Design review of a nanobody against an OmpA family protein

Target, an OmpA family protein from a Nitrospinota bacterium (possibly a single domain): MTVAGNNIIKQVFELLHQFNYDVKIEGHTDNAPIRTERFPSNWELSAARAAEVARELVEAGFPPTQLSIEGFAQYRPKVPNDSPQARATNRRIEIVYQRGSVRKHMVDVLRRNNR

Starting nanobody, numbered sequentially along the chain: EVQLLESGGGLVQAGDSLRLSCAASGRTFSLPAVGWFRQAPGKEREFVAAISLIAGRTYYADSVKGRFTISRDNAKNTVYLQMNSLKPEDTAIYYCAAMGAFTVEEVFLAGTYDYWGQGTQVTVSS

Modelled complex:
């Protein structure tokens, strides 16, 4: 209620309210290696970036039961990491909308593969 | 390509107000955070304020809390820094910066911002 005017939040709420989609927040890095106490690899960094967005969405009132996060490290680049501009493009958050039923199909696939 | 252009700097007296603007162009809809940094002569660049473009959460350096306000006009793709009760120690070149992804800790660190403007001078005389 108190948070207004954010284009990302407004767009997400309008679509989800209208269509009851789940929202997946994807974090990405460039290919530069990282190893810090807080982030031993780009896996941790990308997940933390996605988690920050999820926390802001929940603070703004988005239902947490319809959110999930994924970190992809450097392995899903949007463009090849061959210039500083390309690496900046790859350091990003993507927001993916999905219907609730999609989650059930992925669980079924994982059960088959673990047999 | 993201481009950032600061404006609104100038020479003012202590106690006055200024509003700085950061106009963004290019692929700006994917930029979740915009910040302001400043650099006084002979000093390192320091964090001033930032705004999350996701939920509008704001962040301020302790030295400016209560005097400066960061805000956004989504229709104009512009971020503002309203600076009230200016002091001579606020004299600096003010830079707008943007980043494509962040954690809260990264918001405060100049080295994590990917795009920078050219800066606008603010001079506060006593």
């Amino acid at each position: 209620m108190t948070v207004a005017g954010n284009n990302i939040i407004k767009q997400v709420f309008e679509l989800l309210h209208q269509f009851n989609y789940d929202v997946k927040i994807e974090g990405h890095t460039d290919n530069a290696p990282i190893r810090t106490e807080r982030f031993p690899s780009n896996w941790e960094l990308s997940a933390a970036r996605a988690a920050e967005v999820a926390r802001e969405l929940v603070e703004a009132g988005f239902p947490p039961t319809q959110l999930s996060i994924e970190g992809f490290a450097q392995y899903r680049p949007k463009v090849p990491n061959d210039s500083p501009q390309a690496r900046a493009t790859n350091r990003r958050i993507e927001i993916v909308y999905q219907r609730g039923s999609v989650r059930k199909h992925m669980v079924d696939v994982l059960r088959r593969n673990n047999r | 390509e993201v481009q950032l252009l600061e404006s609104g700097g100038g020479l003012v007296q202590a106690g006055d107000s200024l509003r700085l603007s950061c106009a963004a162009s290019g692929r700006t809809f994917s930029l979740p955070a915009v910040g302001w940094f400043r650099q006084a002569p002979g000093k390192e660049r320091e964090f001033v304020a930032a705004i999350s473009l996701i939920a509008g959460r704001t962040y301020y350096a302790d030295s400016v809390k209560g005097r400066f306000t960061i805000s956004r006009d989504n229709a104009k793709n512009t971020v503002y820094l309203q600076m009230n009760s200016l002091k001579p120690e606020d004299t600096a070149i003010y830079y707008c910066a943007a980043m494509g992804a962040f954690t809260v800790e990264e918001v405060f660190l100049a080295g994590t911002y990917d795009y920078w403007g050219q800066g606008t001078q603010v001079t506060v005389s006593s």

All structures and binding outcomes described here were computed, and none was measured.

The first candidate combined L53R in CDR2 with Y115F in CDR3. Predicted affinity following these edits, with the starting design as reference, decreased. Binder L53 had made no consistent contact, and Y115 had only grazed target A88 and T89. The candidate could not be placed reliably on the target, and such sparse contacts did not explain why. The starting design remained the incumbent.

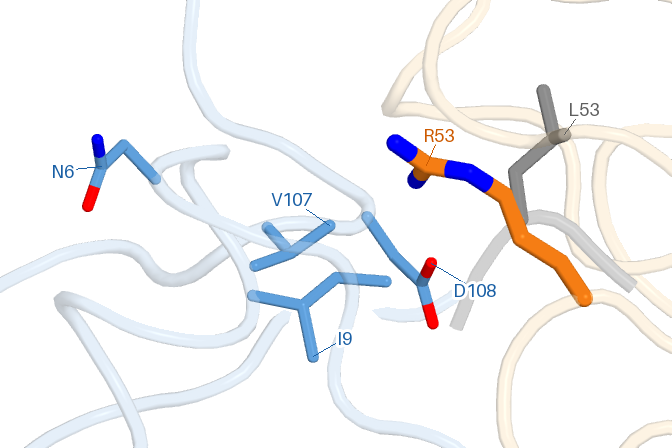
L53R is shown with target N6, I9, V107 and D108, the old side chain in gray, the new one in orange and target residues in blue. These views use one predicted model apiece and draw its polar contacts as dashes; the text follows the consensus of the predictions, so the two can differ.

The next candidate carried I54L in CDR2 and A101D, T103F and V104P in CDR3. These edits greatly weakened predicted affinity. Binder I54 had rested against target I9, V53, E56 and L57, a largely hydrophobic patch. Binder A101 had lain against target R49, R92 and I93, and binder T103 against target A48 and R49, while binder V104 had brushed target E52. No dependable binding mode emerged. Disturbing several fitted side chains at once was a plausible cause, but no single edit could be blamed.

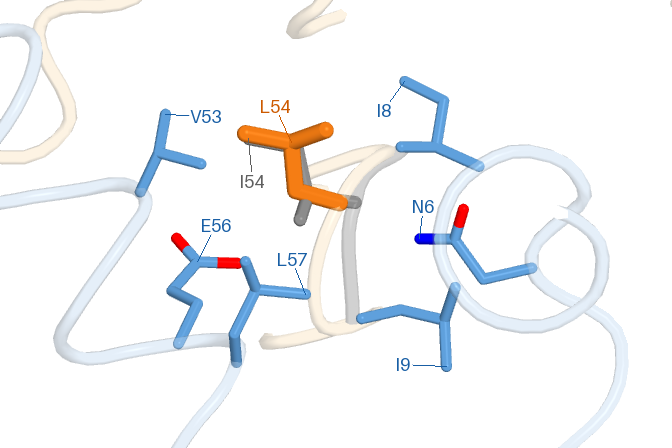
I54L is overlaid on the incumbent's pose, with target I9, V53, E56 and L57.

G100F, A101L, V104F and E106Y together put larger side chains into CDR3. Modeled binding with these edits worsened sharply. Binder G100 and A101 had sat by the target strand bearing R92 and I93, binder V104 had lightly touched target E52, and binder E106 had formed a salt bridge with target R49. The candidate had no well-defined position. The added bulk may have crowded the strand, and tyrosine could not supply the charge for the salt bridge.

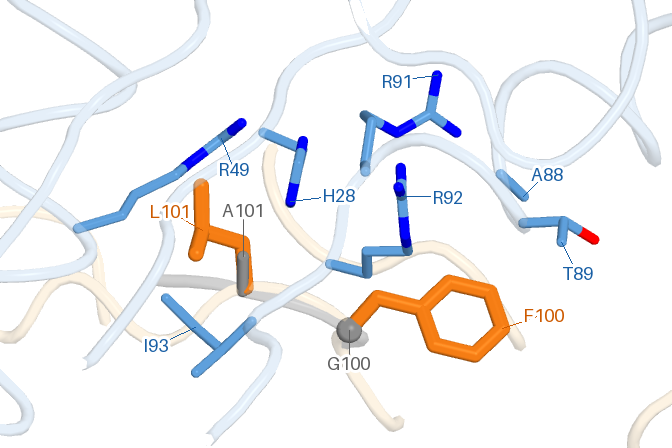
A101L and G100F are overlaid on the incumbent's pose, with target R49, R91, R92 and I93.

Another candidate paired A101E with Y115F. It seemed from the prediction that the pair left affinity far lower. Glutamate might have looked a natural partner for target R49 and R92, which binder A101 had contacted, but no credible complex formed. One reading was that this site, which also included target I93, had room for little more than a methyl group. Y115F, which removed a hydroxyl at the edge of the interface, could not be ruled out as a contributor.

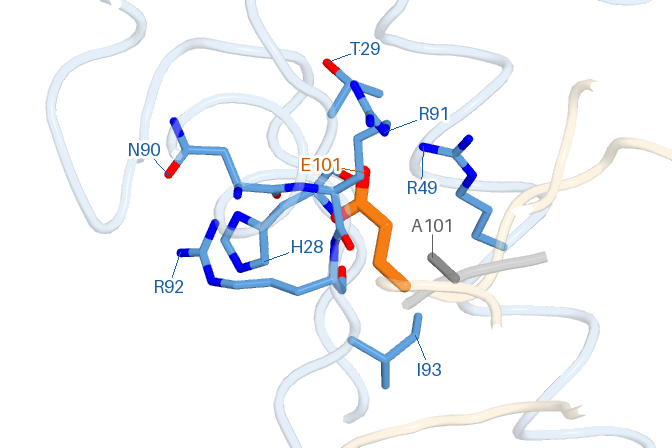
A101E is overlaid on the incumbent's pose, with target R49, R91, R92 and I93.

Y59K was tried alone in CDR2. There was reason to expect that it made binding much weaker. Binder Y59 had only skimmed target E52 and E56, and although lysine complemented their charge, the candidate's placement became uncertain. The tyrosine may have supported the binder's own loops, but its target contacts did not account for so large a loss.

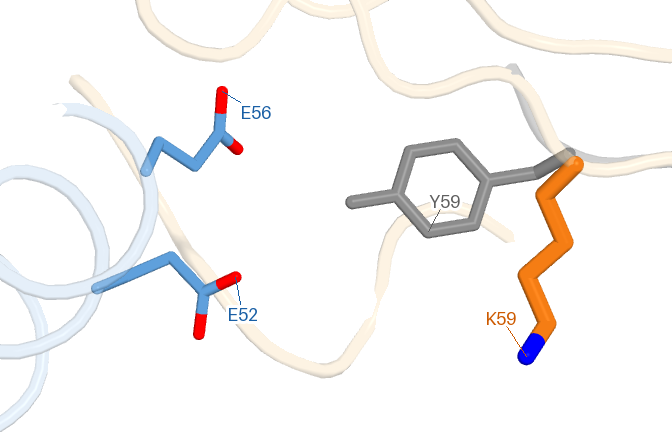
Y59K is overlaid on the incumbent's pose, with target E52 and E56.

F102L was a single edit in CDR3. Modeling suggested that the binder lost much of its affinity upon this edit. The ring of binder F102 had lain against E52 on a target helix, and with leucine there was no trustworthy arrangement. Since leucine was also hydrophobic, the position probably needed the size or flat face of an aromatic ring.

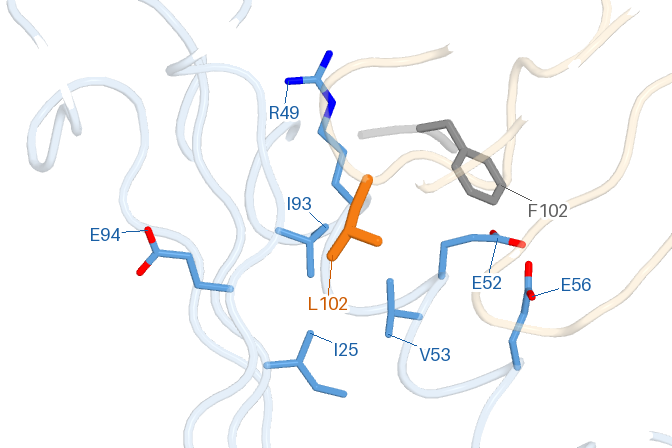
F102L is overlaid on the incumbent's pose, with target R49, E52, V53 and E56.

The next candidate joined F29S in CDR1 to F102Y. Relative to the incumbent, predicted affinity increased. Binder Y102 kept the ring against target E52 and added a hydrogen bond to target E56. Binder S29 lightly touched target A4, G5 and N6, whereas the phenylalanine had made no lasting contact, and the binder shifted on the target. A hydroxyl within reach of a carboxylate was an attractive explanation, although the two edits were not separated. Both were carried forward in the new incumbent.

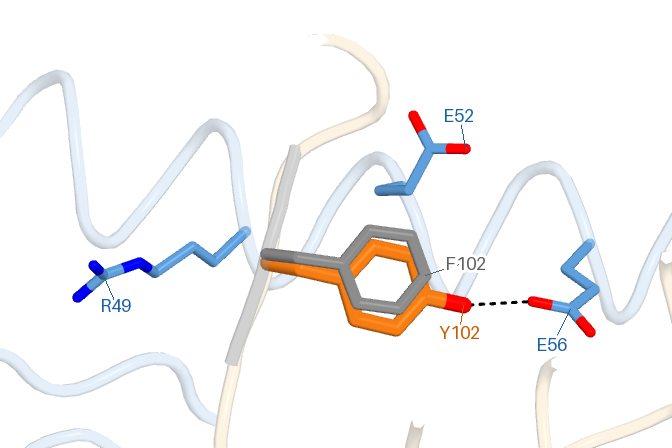
F102Y is shown with target R49, E52 and E56.

S52D in CDR2 was then combined with D114T in CDR3. The pair severely weakened computed affinity. Binder S52 had hydrogen-bonded to target E56, while binder D114 had lain against target A88 and formed a salt bridge with target R91. The candidate could not be positioned with confidence. Aspartate at binder position 52 would likely have repelled the glutamate, and threonine gave up the charge facing the arginine, so either edit could have been responsible.

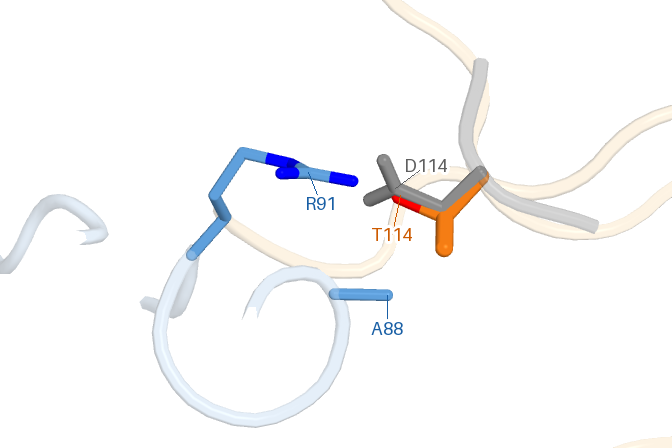
D114T is overlaid on the incumbent's pose, with target A88 and R91.

G100Y came next, on its own. Predicted binding with this edit worsened greatly. In the incumbent, the backbone of binder G100 hydrogen-bonded to the backbone of target I93. With tyrosine, no settled complex was found. Glycine probably allowed this close approach to the strand, either by lacking a side chain or by adopting a backbone conformation difficult for other residues.

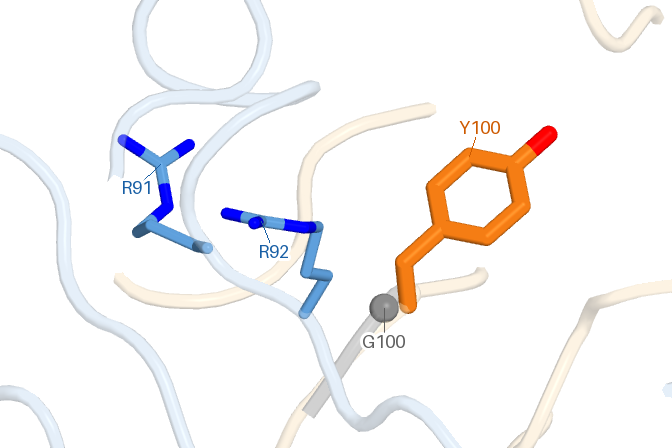
G100Y is shown with target R91 and R92.

T103D placed an acid in CDR3. It appeared to leave modeled affinity far lower. Binder T103 had nestled against target A48 and R49, and the candidate gave no reliable structure in which to look for a salt bridge to that arginine. The site may have depended on a snug fit, in which case losing the methyl group and partly burying a charge would both have been costly.

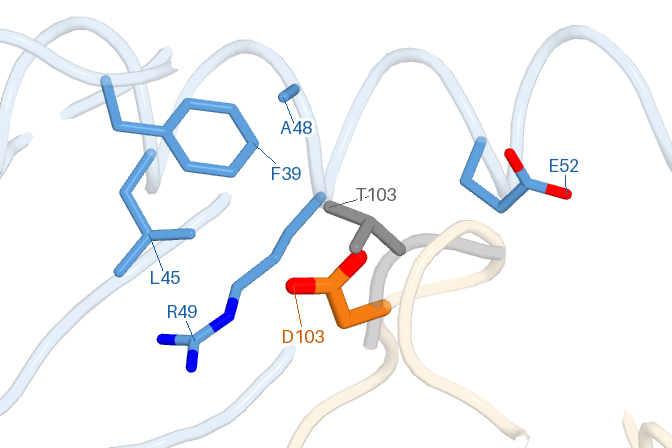
T103D is overlaid on the incumbent's pose, with target F39, L45, A48, R49 and E52.

T103F put an aromatic ring at the same position. This edit was expected to make binding much weaker. The threonine's contacts with target A48 and R49 again gave way to an undefined binding mode. Taken with the aspartate result, this suggested a site suited to a small, uncharged side chain.

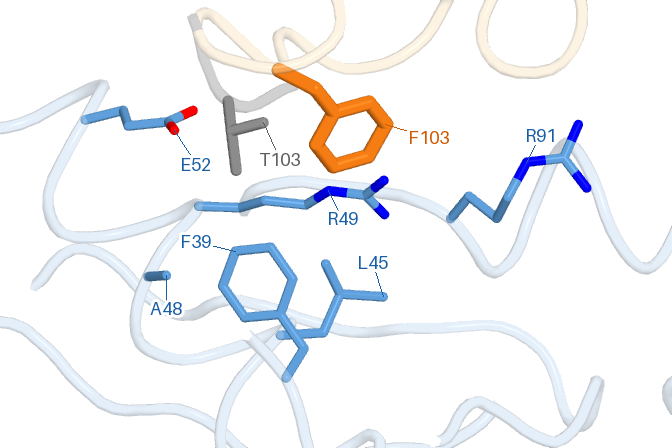
T103F is shown with target F39, L45, A48 and R49.

Another candidate carried S30R in CDR1 and R57Y in CDR2. Modeling indicated that the binder lost a great deal of affinity. Binder S30 had had no regular partner, but R57 had formed salt bridges with target E52 and E59 and leaned against target E56. The candidate's position was unresolved. Removing the positive charge from this acidic helix face was the likelier cause, though it was not tested alone.

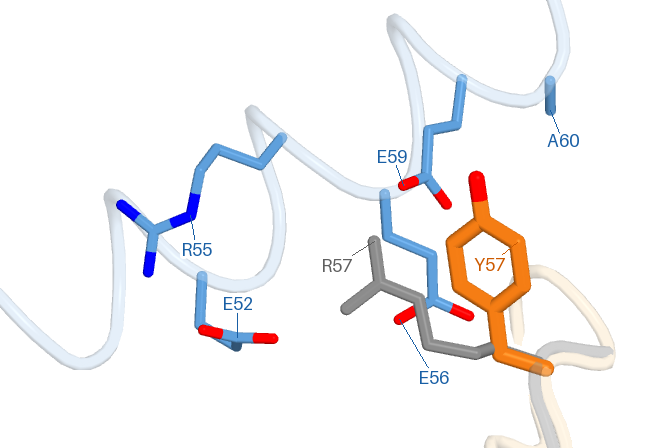
R57Y is overlaid on the incumbent's pose, with target E52, R55, E56 and E59.

S52G and R57T shortened two CDR2 side chains. Computed affinity following these edits fell far below that of the incumbent. Glycine lacked the hydroxyl that had bonded to target E56, and threonine could not replace the salt bridges to target E52 and E59. No convincing complex resulted, consistent with CDR2 relying on polar contacts with these glutamates.

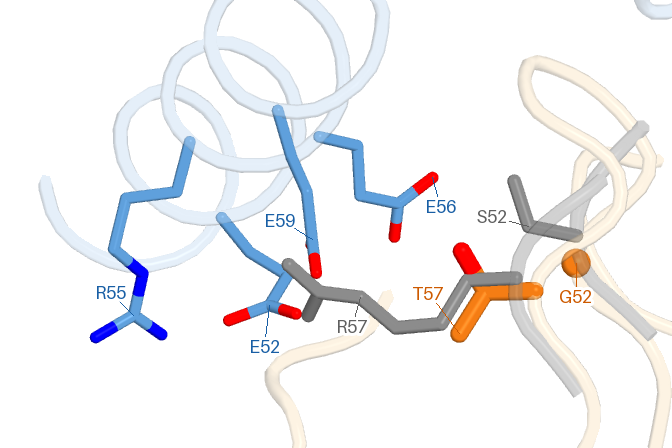
R57T and S52G are shown with target E52, R55, E56 and E59.

S29D, L53R, A55Y and G100Q spanned all three loops. Together they weakened predicted affinity by a wide margin. Binder S29 and L53 had made only glancing contacts near the target's N terminus. Binder A55 had sat against target E56 and bonded to it through its own backbone, and binder G100 had paired with the backbone of target I93. The candidate could not be placed securely. Enlarging the two small residues may have obstructed those backbone contacts, but the effects could not be separated.

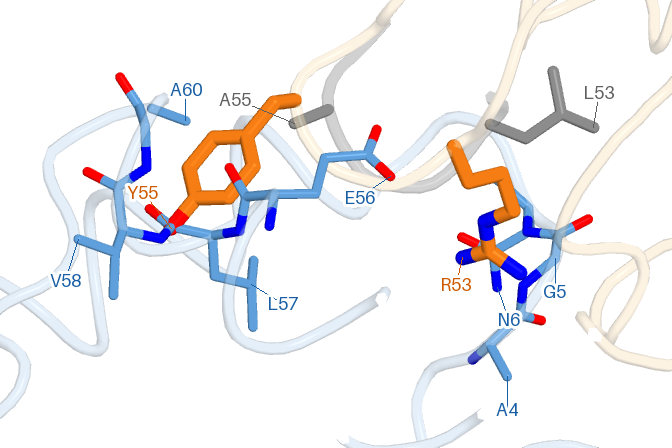
A55Y and L53R are overlaid on the incumbent's pose, with target G5, N6, E56, E59 and A60.

G100I was tried as a single edit. Modeled binding with it worsened markedly. Where the glycine had bonded to the backbone of target I93, the branched isoleucine yielded no dependable interface. An aliphatic and an aromatic replacement had now each failed alone, strengthening the inference that this position needed glycine.

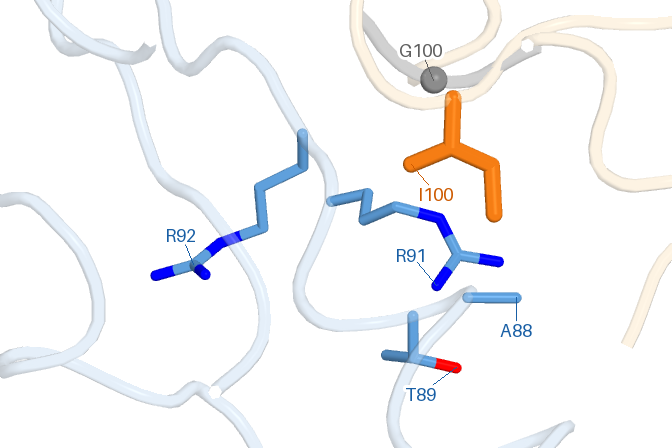
G100I is overlaid on the incumbent's pose, with target A88, T89, R91 and R92.

Y102W enlarged the aromatic ring in CDR3. It seemed to leave predicted affinity higher. Binder W102 gave up the hydrogen bond to target E56 but lay against both E52 and V53 of the target. The binder shifted, and the backbones of its G56 and R57 gained hydrogen bonds to target E56. In exchange, binder I54 lost contact with target L57, binder V104 lost contact with target E52, and binder R57 came near the like charge of target R55. The broader ring and new backbone bonds apparently outweighed these costs, and this candidate became the incumbent.

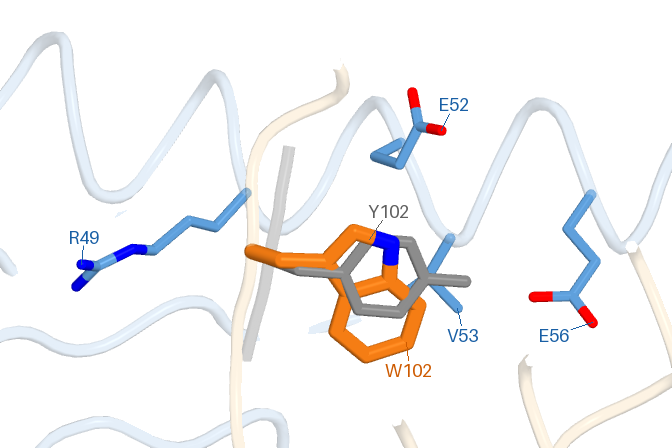
Y102W is shown with target R49, E52, V53 and E56.

The next candidate combined P32L and A33V in CDR1 with S52T and the reversion W102Y. There was reason to expect that these edits made binding stronger. Binder L32 reached target I93, a hydrophobic contact that proline had not made, while binder position 33 still had no steady partner. Binder T52 kept the hydrogen bond to target E56 and also pressed against that residue. Binder Y102 stayed against target E52 and traded contact with target V53 for its earlier bond to E56.

Elsewhere, binder I54 regained target L57 but lost target V53, binder A55 gained contact with target E59, and the backbone bonds from binder G56 and R57 disappeared. The added packing from binder L32 and T52 may have driven the gain, but no edit was isolated, so the result did not establish tyrosine as better than tryptophan. All four edits were kept.

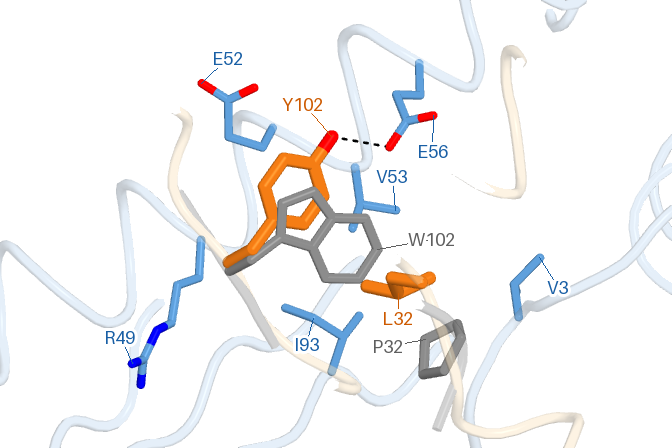
W102Y and P32L are shown with target E52, V53, E56 and I93.

That candidate was the best overall and was predicted to bind far better than the starting design, from which it differed by F29S, P32L, A33V, S52T and F102Y. Its interface was modeled with confidence.

Final sequence: EVQLLESGGGLVQAGDSLRLSCAASGRTSSLLVVGWFRQAPGKEREFVAAITLIAGRTYYADSVKGRFTISRDNAKNTVYLQMNSLKPEDTAIYYCAAMGAYTVEEVFLAGTYDYWGQGTQVTVSS

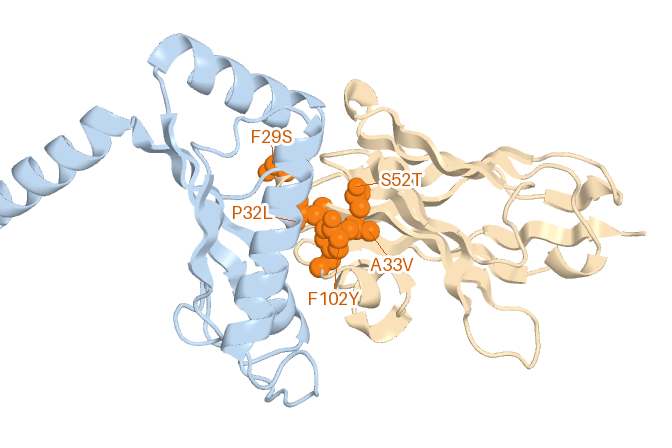
The final complex is shown with the target in pale blue, the binder in pale orange and the side chains that differ from the start as orange spheres.

Against the target's acidic helix face of E52, E56 and E59, the predictions favored a binder with serine or threonine at 52, arginine at 57 and tyrosine or tryptophan at 102. Binder A55 lay close to the same helix, and I54 covered the hydrophobic patch at target I9 and L57. Along the target strand at R92 and I93, they favored binder G100 and, less certainly, alanine at 101 and leucine at 32. The small, neutral binder T103 suited the site formed by target F39, A48 and R49. Binder acids E105, E106 and D114 paired with target R38, R49 and R91, respectively, although none was tested alone.

The clearest things to avoid in the binder were bulk at 100, leucine in place of the ring at 102, an acid or a large ring at 103, and lysine at 59. Candidates that removed a salt bridge also fared poorly, as did those that added a charge beside an opposite one on the target. The predicted gains came with the salt bridges and the small CDR3 residues preserved, and with modest packing or hydrogen bonds added around them.